Interviewer: What is the target, and where does the binder sit?

Designer: It is a response regulatory domain-containing protein from Nitrospirota. The binder, a nanobody, covers a site of loops and neighboring helices that mixes charged and nonpolar side chains. All structures and outcomes here are computed, with no experimental confirmation.

Interviewer: The target sequence is: MSPVTNGKGAVLLIVEDDREMRSLLCDEFCGMGYQLREARDGDEAFLSVLQSVPDAILTDLRMPAGGDDYVSRLRTVAPQCPIVVMTAFGDARLKAQVLKAGANAYFDKPVHIAELKNCVQQLLNHGPGAEGR

The starting nanobody is: EVQLQESGGGLVQAGGSLRLSCAASGRTISDFSTGWFRQAPGKEREFVAEINGRSGRTYYADSVKGRFTISRDNAKNTVYLQMNSLKPEDTAVYYCAALRDYFDGKFYWGQGTQVTVSS

Structure prediction before any mutation:
Amino acid sequence: MSPVTNGKGAVLLIVEDDREMRSLLCDEFCGMGYQLREARDGDEAFLSVLQSVPDAILTDLRMPAGGDDYVSRLRTVAPQCPIVVMTAFGDARLKAQVLKAGANAYFDKPVHIAELKNCVQQLLNHGPGAEGR
Amino acid sequence: EVQLQESGGGLVQAGGSLRLSCAASGRTISDFSTGWFRQAPGKEREFVAEINGRSGRTYYADSVKGRFTISRDNAKNTVYLQMNSLKPEDTAVYYCAALRDYFDGKFYWGQGTQVTVSS
Repeated sequence: MSPVTNGKGAVLLIVEDDREMRSLLCDEFCGMGYQLREARDGDEAFLSVLQSVPDAILTDLRMPAGGDDYVSRLRTVAPQCPIVVMTAFGDARLKAQVLKAGANAYFDKPVHIAELKNCVQQLLNHGPGAEGR
Repeated sequence: EVQLQESGGGLVQAGGSLRLSCAASGRTISDFSTGWFRQAPGKEREFVAEINGRSGRTYYADSVKGRFTISRDNAKNTVYLQMNSLKPEDTAVYYCAALRDYFDGKFYWGQGTQVTVSS
């Protein structure tokens, strides 16, 4: 069984409006030892972060309240929290905008789940987000 | 598995309108998200619009918001892009694309349809 060594109980907020995708993501990261919080849209995510800043955020953009200022709003209330974005139907302009707004990483769907897991782990291991722009 | 065929492209004057169609076969459009991309000569392909198959929610690039509308007709298994107030900078080959599975999945692309907007 995979013990909690990779995640070590860190709190990961997963933001995805597709129930099946959200469940799959939660299963994958729970197996790595993360404590999981879920949100179904940008408003739920923002409220969750306001109540308690997670150790990292994994979020889609194509969801209610997931517009252009969503990432910058999260960064404002969580200045050092790693934010990993994954989205379908993105392009180079969206990627640049999202990174400028404060995301630490951006993935185009479809994405290999192993790459996503490695990215989250690396960001948690390297600490506050002044790096990785 | 999923085949996409675009139609409706052509030459139109600035300020005009055009409707693109993306006919899908192999699977029902309510099972996957469908989007439009465009590529002008010498430029990278860029996102235009998306409609989520399950929810029907739509998303647009900033450059086309208020001018373009994505919609669908489930009975005809077809997604549409209504393009109004066209500008010369909208000139591009427009591609229909579909994505069902986010992990280890596959994008499906149409062949593209040329849209040319003259001043």

Numbering runs sequentially along each chain, without an antibody scheme. Each variant mutates the working design, meaning the best nanobody so far. Compared with the start, does p.Ala97Phe improve predicted binding?

Designer: No, predicted binding declines. Ala97 in CDR3 only grazes the target's Phe89. A ring may be too bulky there, but the variant has no reliable pose to show it.

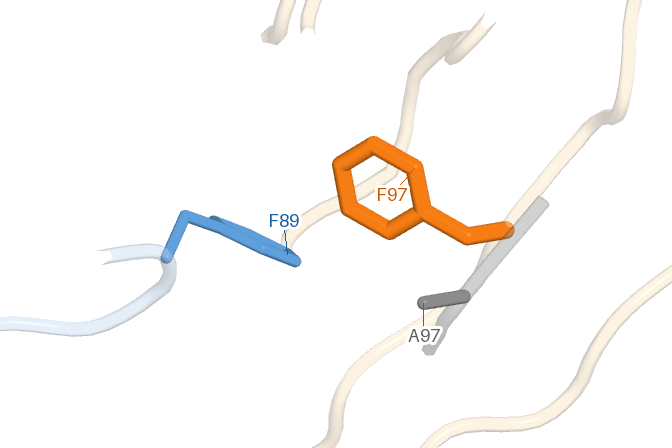
The p.Ala97Phe mutation beside target Phe89, with the old side chain gray, the new one orange and the target blue. Throughout, dashed lines are the polar contacts of just the one model drawn; the text follows the consensus of the predictions, so the two can differ.

Interviewer: True or false: p.Tyr102Arg is predicted to bind less tightly than the working design.

Designer: True. Tyr102 in CDR3 rests against target Met21 and Lys109 and shares a backbone hydrogen bond with Val111. The variant's placement is uncertain, but a positive charge may sit poorly beside that lysine.

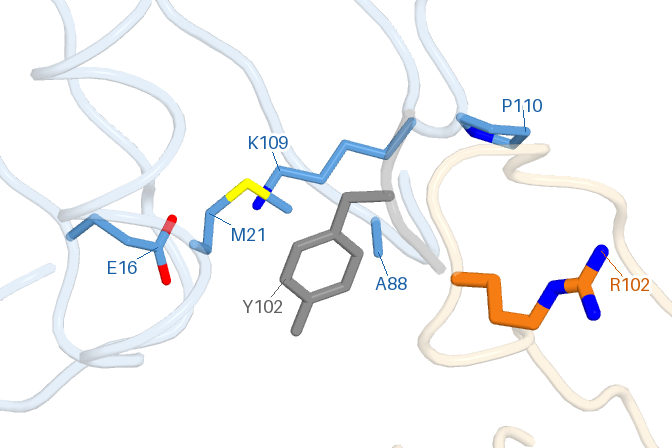
The p.Tyr102Arg variant laid onto the earlier pose, with target Glu16, Met21 and Lys109.

Interviewer: Tell me what p.Arg57Lys does to affinity.

Designer: It lowers predicted affinity. Arg57 in CDR2 forms a salt bridge with target Asp17 and lies against Pro64. Lysine keeps the charge, so arginine's reach or flat tip may matter, though no dependable pose emerges.

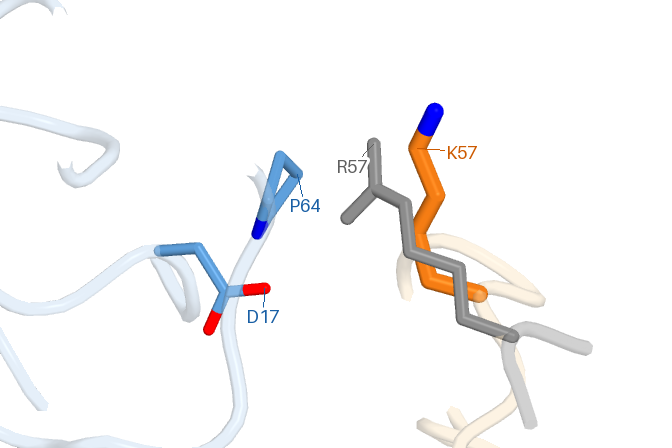
The p.Arg57Lys mutation with target Asp17 and Pro64.

Interviewer: Does p.Tyr59Phe/p.Leu99Pro/p.Tyr102Lys bring about stronger binding?

Designer: No, modelled binding weakens. Tyr59 in CDR2 touches target Arg62 and Met63 and hydrogen-bonds to their backbone, while Leu99 in CDR3 nestles among target Ala88, Phe89, Lys109 and Pro110. The mutations remove a hydroxyl, constrain the loop and again make binder position 102 positive. The pose is unresolved, and their effects cannot be separated.

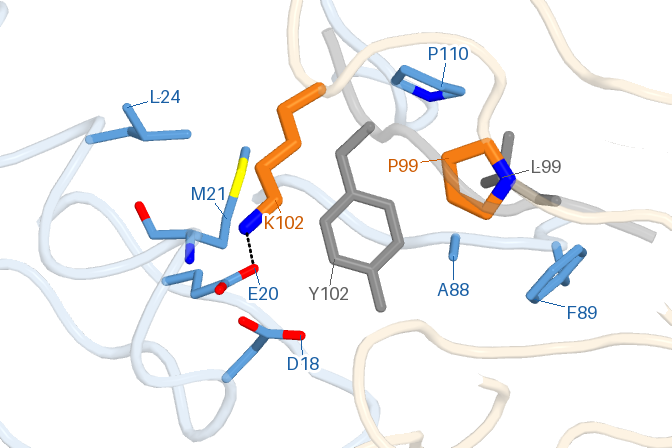
The p.Leu99Pro/p.Tyr102Lys mutations with target Asp18, Met21, Phe89 and Pro110.

Interviewer: Report the expected binding outcome of p.Thr34Val.

Designer: Likely much improved, and this becomes the working design. In CDR1, valine replaces threonine's hydroxyl with a methyl, yet both merely brush target Phe89. Binder Arg54 gains packing against target Asp18, which hardly explains so large a gain. Valine may help settle the nanobody's own fold.

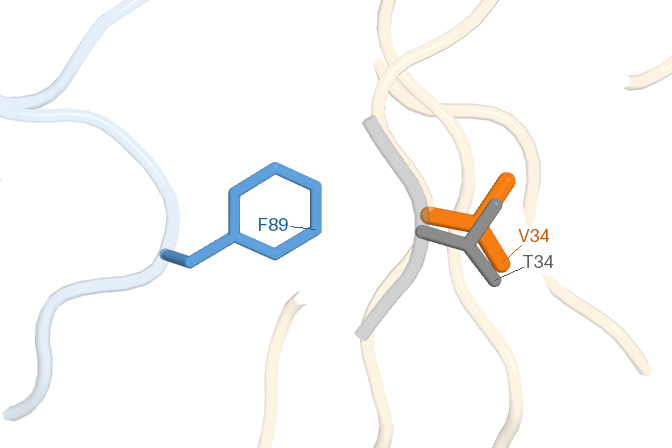
The p.Thr34Val mutation with target Phe89.

Interviewer: Compared with that working design, does p.Tyr59Leu improve binding?

Designer: No, predicted binding declines sharply. Leucine still touches target Arg62, but loses tyrosine's hydrogen bond to that residue's backbone and its contact with Met63. Binder Arg54 and Leu99 also lose packing against target Asp18 and Phe89, respectively. This spot seems to suit a long ring with a polar tip.

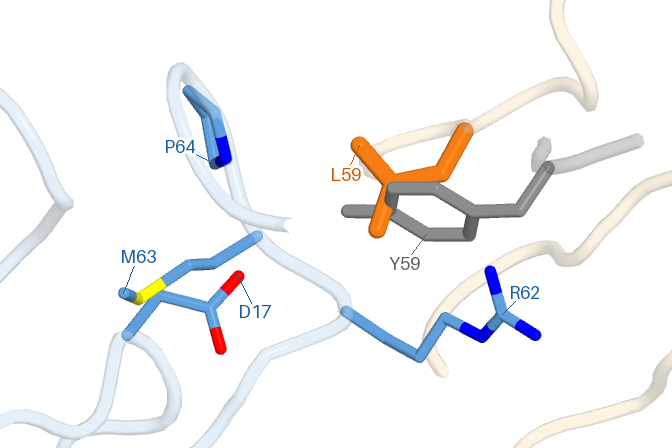
The p.Tyr59Leu mutation with target Arg62, Met63 and Pro64.

Interviewer: True or false: p.Ala97Gln/p.Asp101Leu/p.Phe107Asp binds less tightly in the predictions.

Designer: True, far less tightly. In CDR3, Ala97 and Asp101 scarcely reach the target, whereas Phe107 lies against target Phe89 and Pro110. A carboxylate could be costly on that nonpolar patch, but with simultaneous mutations and no trustworthy pose, the cause stays open.

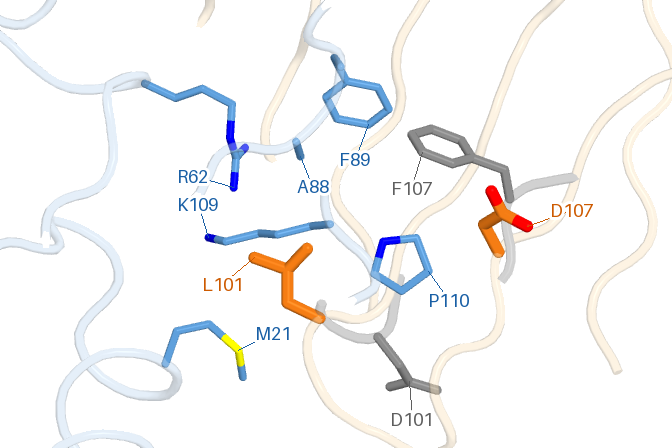
The p.Asp101Leu/p.Phe107Asp mutations with target Phe89, Lys109 and Pro110.

Interviewer: Tell me what p.Leu99Val does to affinity.

Designer: It lowers computed affinity. The shorter valine keeps target Phe89 and Pro110 but no longer reaches Lys109. Binder Tyr102 picks up target Ala88, while binder Asp104 loses its backbone hydrogen bond with target Val111. Nonpolar character alone appears insufficient without leucine's length.

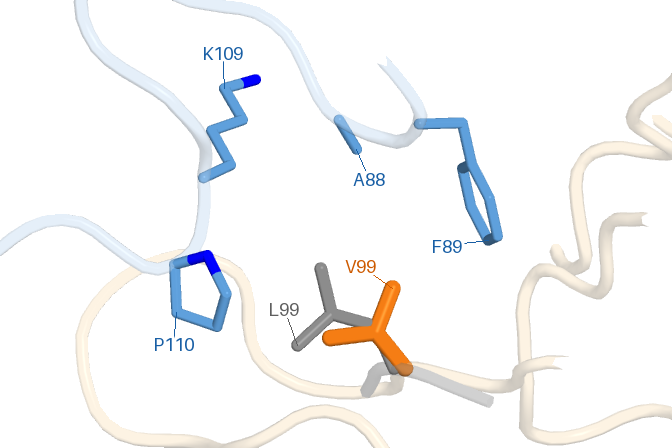
The p.Leu99Val mutation with target Phe89, Lys109 and Pro110.

Interviewer: Does p.Gly35Tyr bring about stronger binding?

Designer: No, predicted binding weakens greatly. Gly35 in CDR1 sits at the fringe of target Phe89. There may be no room for a large ring, although the variant cannot be placed with confidence.

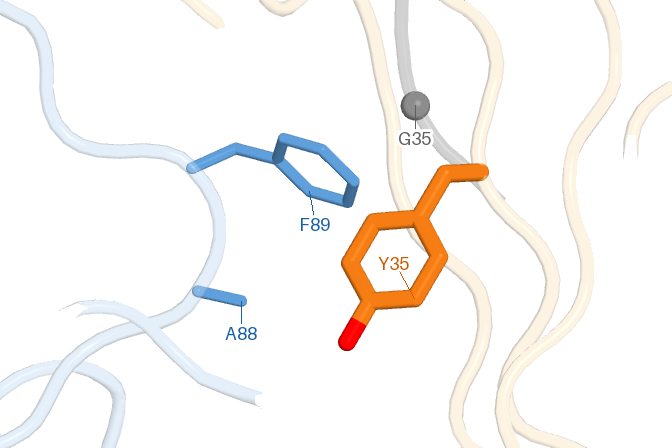
The p.Gly35Tyr mutation with target Ala88 and Phe89.

Interviewer: Report the expected binding outcome of p.Leu99Ser.

Designer: Likely severely impaired. No reliable pose emerges, but small, polar serine presumably cannot fill the space leucine occupies between target Phe89, Lys109 and Pro110.

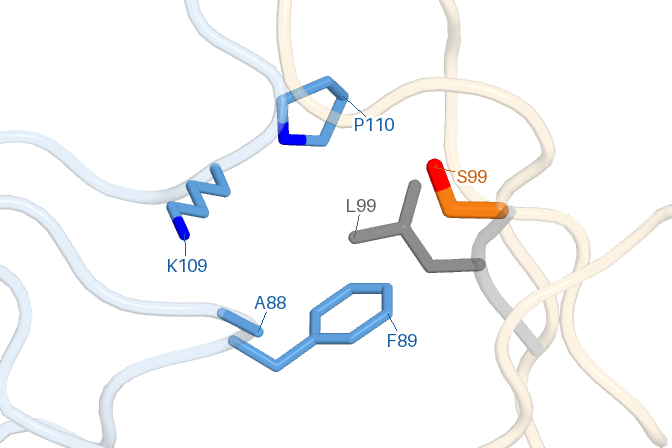
The p.Leu99Ser mutation with target Phe89, Lys109 and Pro110.

Interviewer: Against the working design, does p.Phe107Leu improve binding?

Designer: Yes, predicted binding improves, and the mutation is carried forward. Leucine gives up target Pro110 but stays against Phe89. Binder Ala97 now packs against that same ring, and binder Arg54 against target Glu20. The smaller side chain may let the surfaces settle closer.

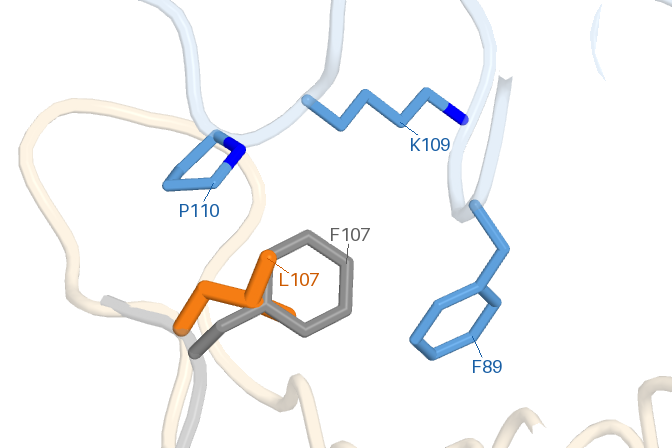
The p.Phe107Leu mutation with target Phe89, Lys109 and Pro110.

Interviewer: True or false: p.Leu99Asp is expected to bind less tightly than this working design.

Designer: True, by a wide margin. Aspartate retains target Phe89 but loses Lys109 and Pro110, forming no salt bridge with the lysine. Binder Ala97 loses its packing, and binder Asp104 its hydrogen bonds to target Val111 and His112. Burying a short, charged side chain probably unsettles CDR3.

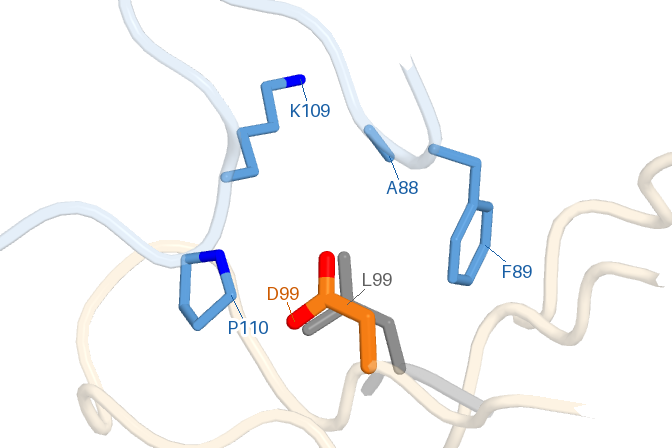
The p.Leu99Asp mutation with target Phe89, Lys109 and Pro110.

Interviewer: Tell me what p.Tyr59Thr/p.Ala98Tyr/p.Asp104Ala does to affinity.

Designer: It lowers predicted affinity greatly. The binder loses the Tyr59 ring that meets target Arg62 and Met63, and the side chain of Asp104, which hydrogen-bonds to target His112. It also gains bulk at position 98, where alanine only skims target Phe89. Any of these could contribute, and the pose is uncertain.

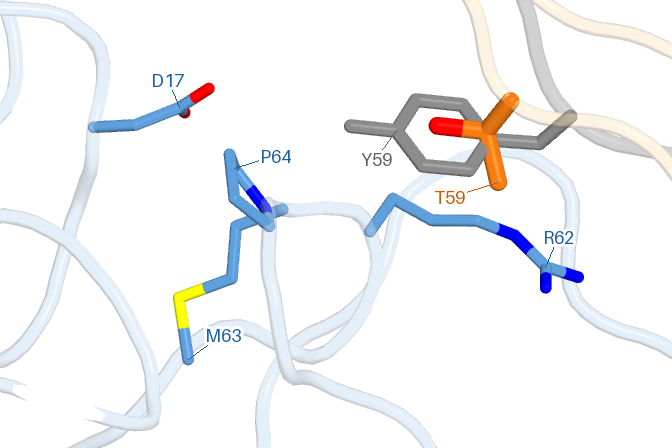
The p.Tyr59Thr mutation with target Arg62, Met63 and Pro64.

Interviewer: Does p.Asn52Lys/p.Gly53Lys/p.Phe103Ile bring about stronger binding?

Designer: Yes, stronger binding is predicted, and all three join the working design. In CDR2, Asn52 and Gly53 have no steady target contact. Lys52 forms salt bridges with target Asp17 and Asp60, leans on Arg62 and hydrogen-bonds to its backbone, while binder Lys53 just grazes target Asp18.

In CDR3, Ile103 keeps target Leu25 and Ile113, trading Met86 and Val111 for Met21 and Leu24. Binder Tyr102 gains target Asp18, and binder Asp104 loses its bond to target His112. Pairing lysine with the acidic patch is a plausible benefit, but no variant isolates it.

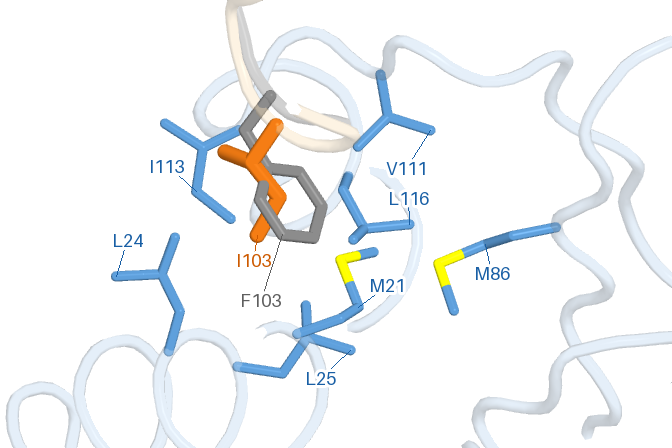
The p.Phe103Ile mutation with target Met21, Leu24, Leu25, Met86, Val111 and Ile113.

Interviewer: Report the expected binding outcome of p.Gly35Leu/p.Glu50Asp/p.Tyr59Thr.

Designer: Likely heavily impaired. In the working design, Glu50 in CDR2 forms a salt bridge with target Arg62 and touches Phe89. The variant docks differently: its Leu35 and Asp50 meet target Leu47, and its Asp50 hydrogen-bonds to target Gln51, which binder Thr59 hardly reaches. Added bulk and shortened CDR2 side chains may together disfavor the original fit.

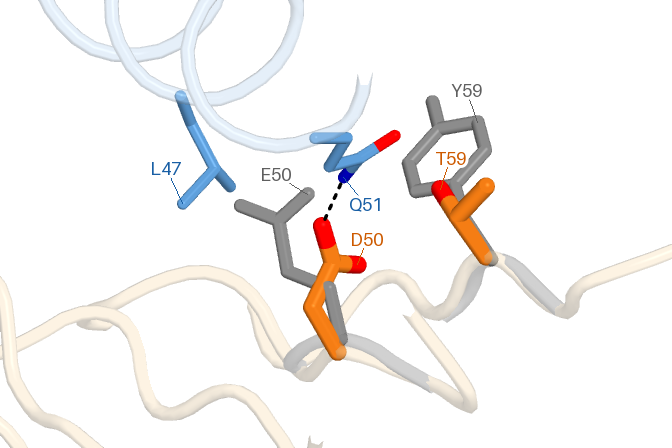
The p.Glu50Asp/p.Tyr59Thr mutations with target Leu47 and Gln51, the old binder laid onto the new pose.

Interviewer: Compared with the working design, does p.Leu99Gln improve binding?

Designer: No, computed binding declines. Glutamine reaches target Phe89 and Lys109 and adds a hydrogen bond to the lysine's backbone, but loses Pro110. The new bond apparently does not repay the loss of nonpolar packing.

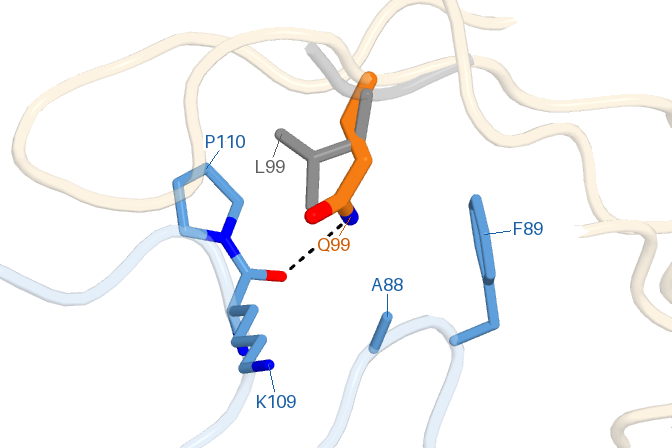
The p.Leu99Gln mutation with target Phe89, Lys109 and Pro110.

Interviewer: True or false: p.Ser33Glu/p.Leu99Phe/p.Tyr102Glu is predicted to bind less tightly.

Designer: False; predicted binding is roughly equal, so the working design stays. Binder Phe99 keeps leucine's partners and adds target Ala88. Binder Glu102 retains target Met21 and the Val111 backbone bond and gains a salt bridge with Lys109, but approaches the like charges of target Glu16 and Asp18.

Glu33 in CDR1 touches target Phe89, as serine does, and also nears Asp18. Binder Lys52 loses its bridge to target Asp17, and binder Leu107 its contact with target Phe89. Gains and losses may cancel.

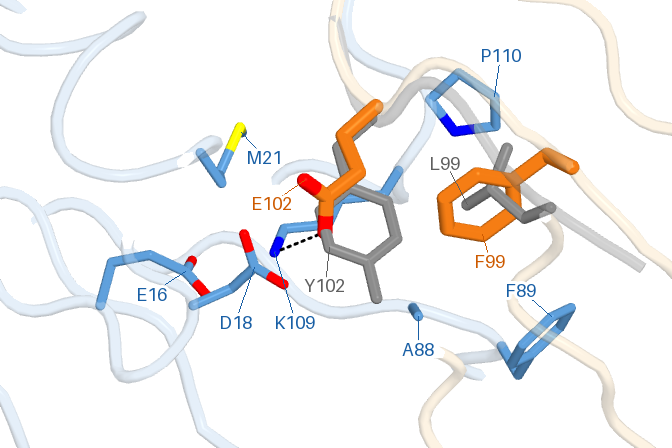
The p.Leu99Phe/p.Tyr102Glu mutations with target Glu16, Asp18, Phe89 and Lys109.

Interviewer: Which design is best overall?

Designer: The one carrying p.Thr34Val/p.Asn52Lys/p.Gly53Lys/p.Phe103Ile/p.Phe107Leu. It is predicted to bind far better than the start, with a confidently modelled interface.

Its sequence is: EVQLQESGGGLVQAGGSLRLSCAASGRTISDFSVGWFRQAPGKEREFVAEIKKRSGRTYYADSVKGRFTISRDNAKNTVYLQMNSLKPEDTAVYYCAALRDYIDGKLYWGQGTQVTVSS

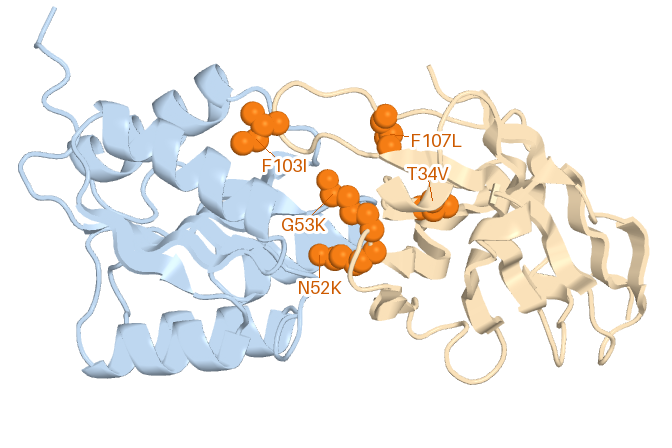
The whole final complex, with the target pale blue, the binder pale orange and side chains that differ from the start as orange spheres.

Interviewer: What does this target want from a binder?

Designer: The predictions favor a snug, largely nonpolar enclosure for target Phe89, including binder Phe37, Phe47, Ala97, Leu99 and Leu107. Binder position 99 prefers length and hydrophobicity: leucine beats every single replacement tried, and phenylalanine is tolerated in one combination. Binder Val34 is strongly favored despite minimal contact.

In CDR2, they favor complementary charges, with Lys52 and Arg57 facing the target's acidic patch around Asp17, and binder Glu50 facing target Arg62. Binder Tyr59 supplies a ring and a hydrogen bond alongside. In CDR3, Ile103 covers the target's nonpolar helix surface, while binder Tyr102 and Asp104 bond to the backbone of target Val111. Binder Lys52, Lys53 and Ile103 are supported only as a group.

On the binder, the predictions argue against bulk at 35 or 97, short or polar residues at 99, lysine at 57, positive charge at 102, and giving up tyrosine at 59.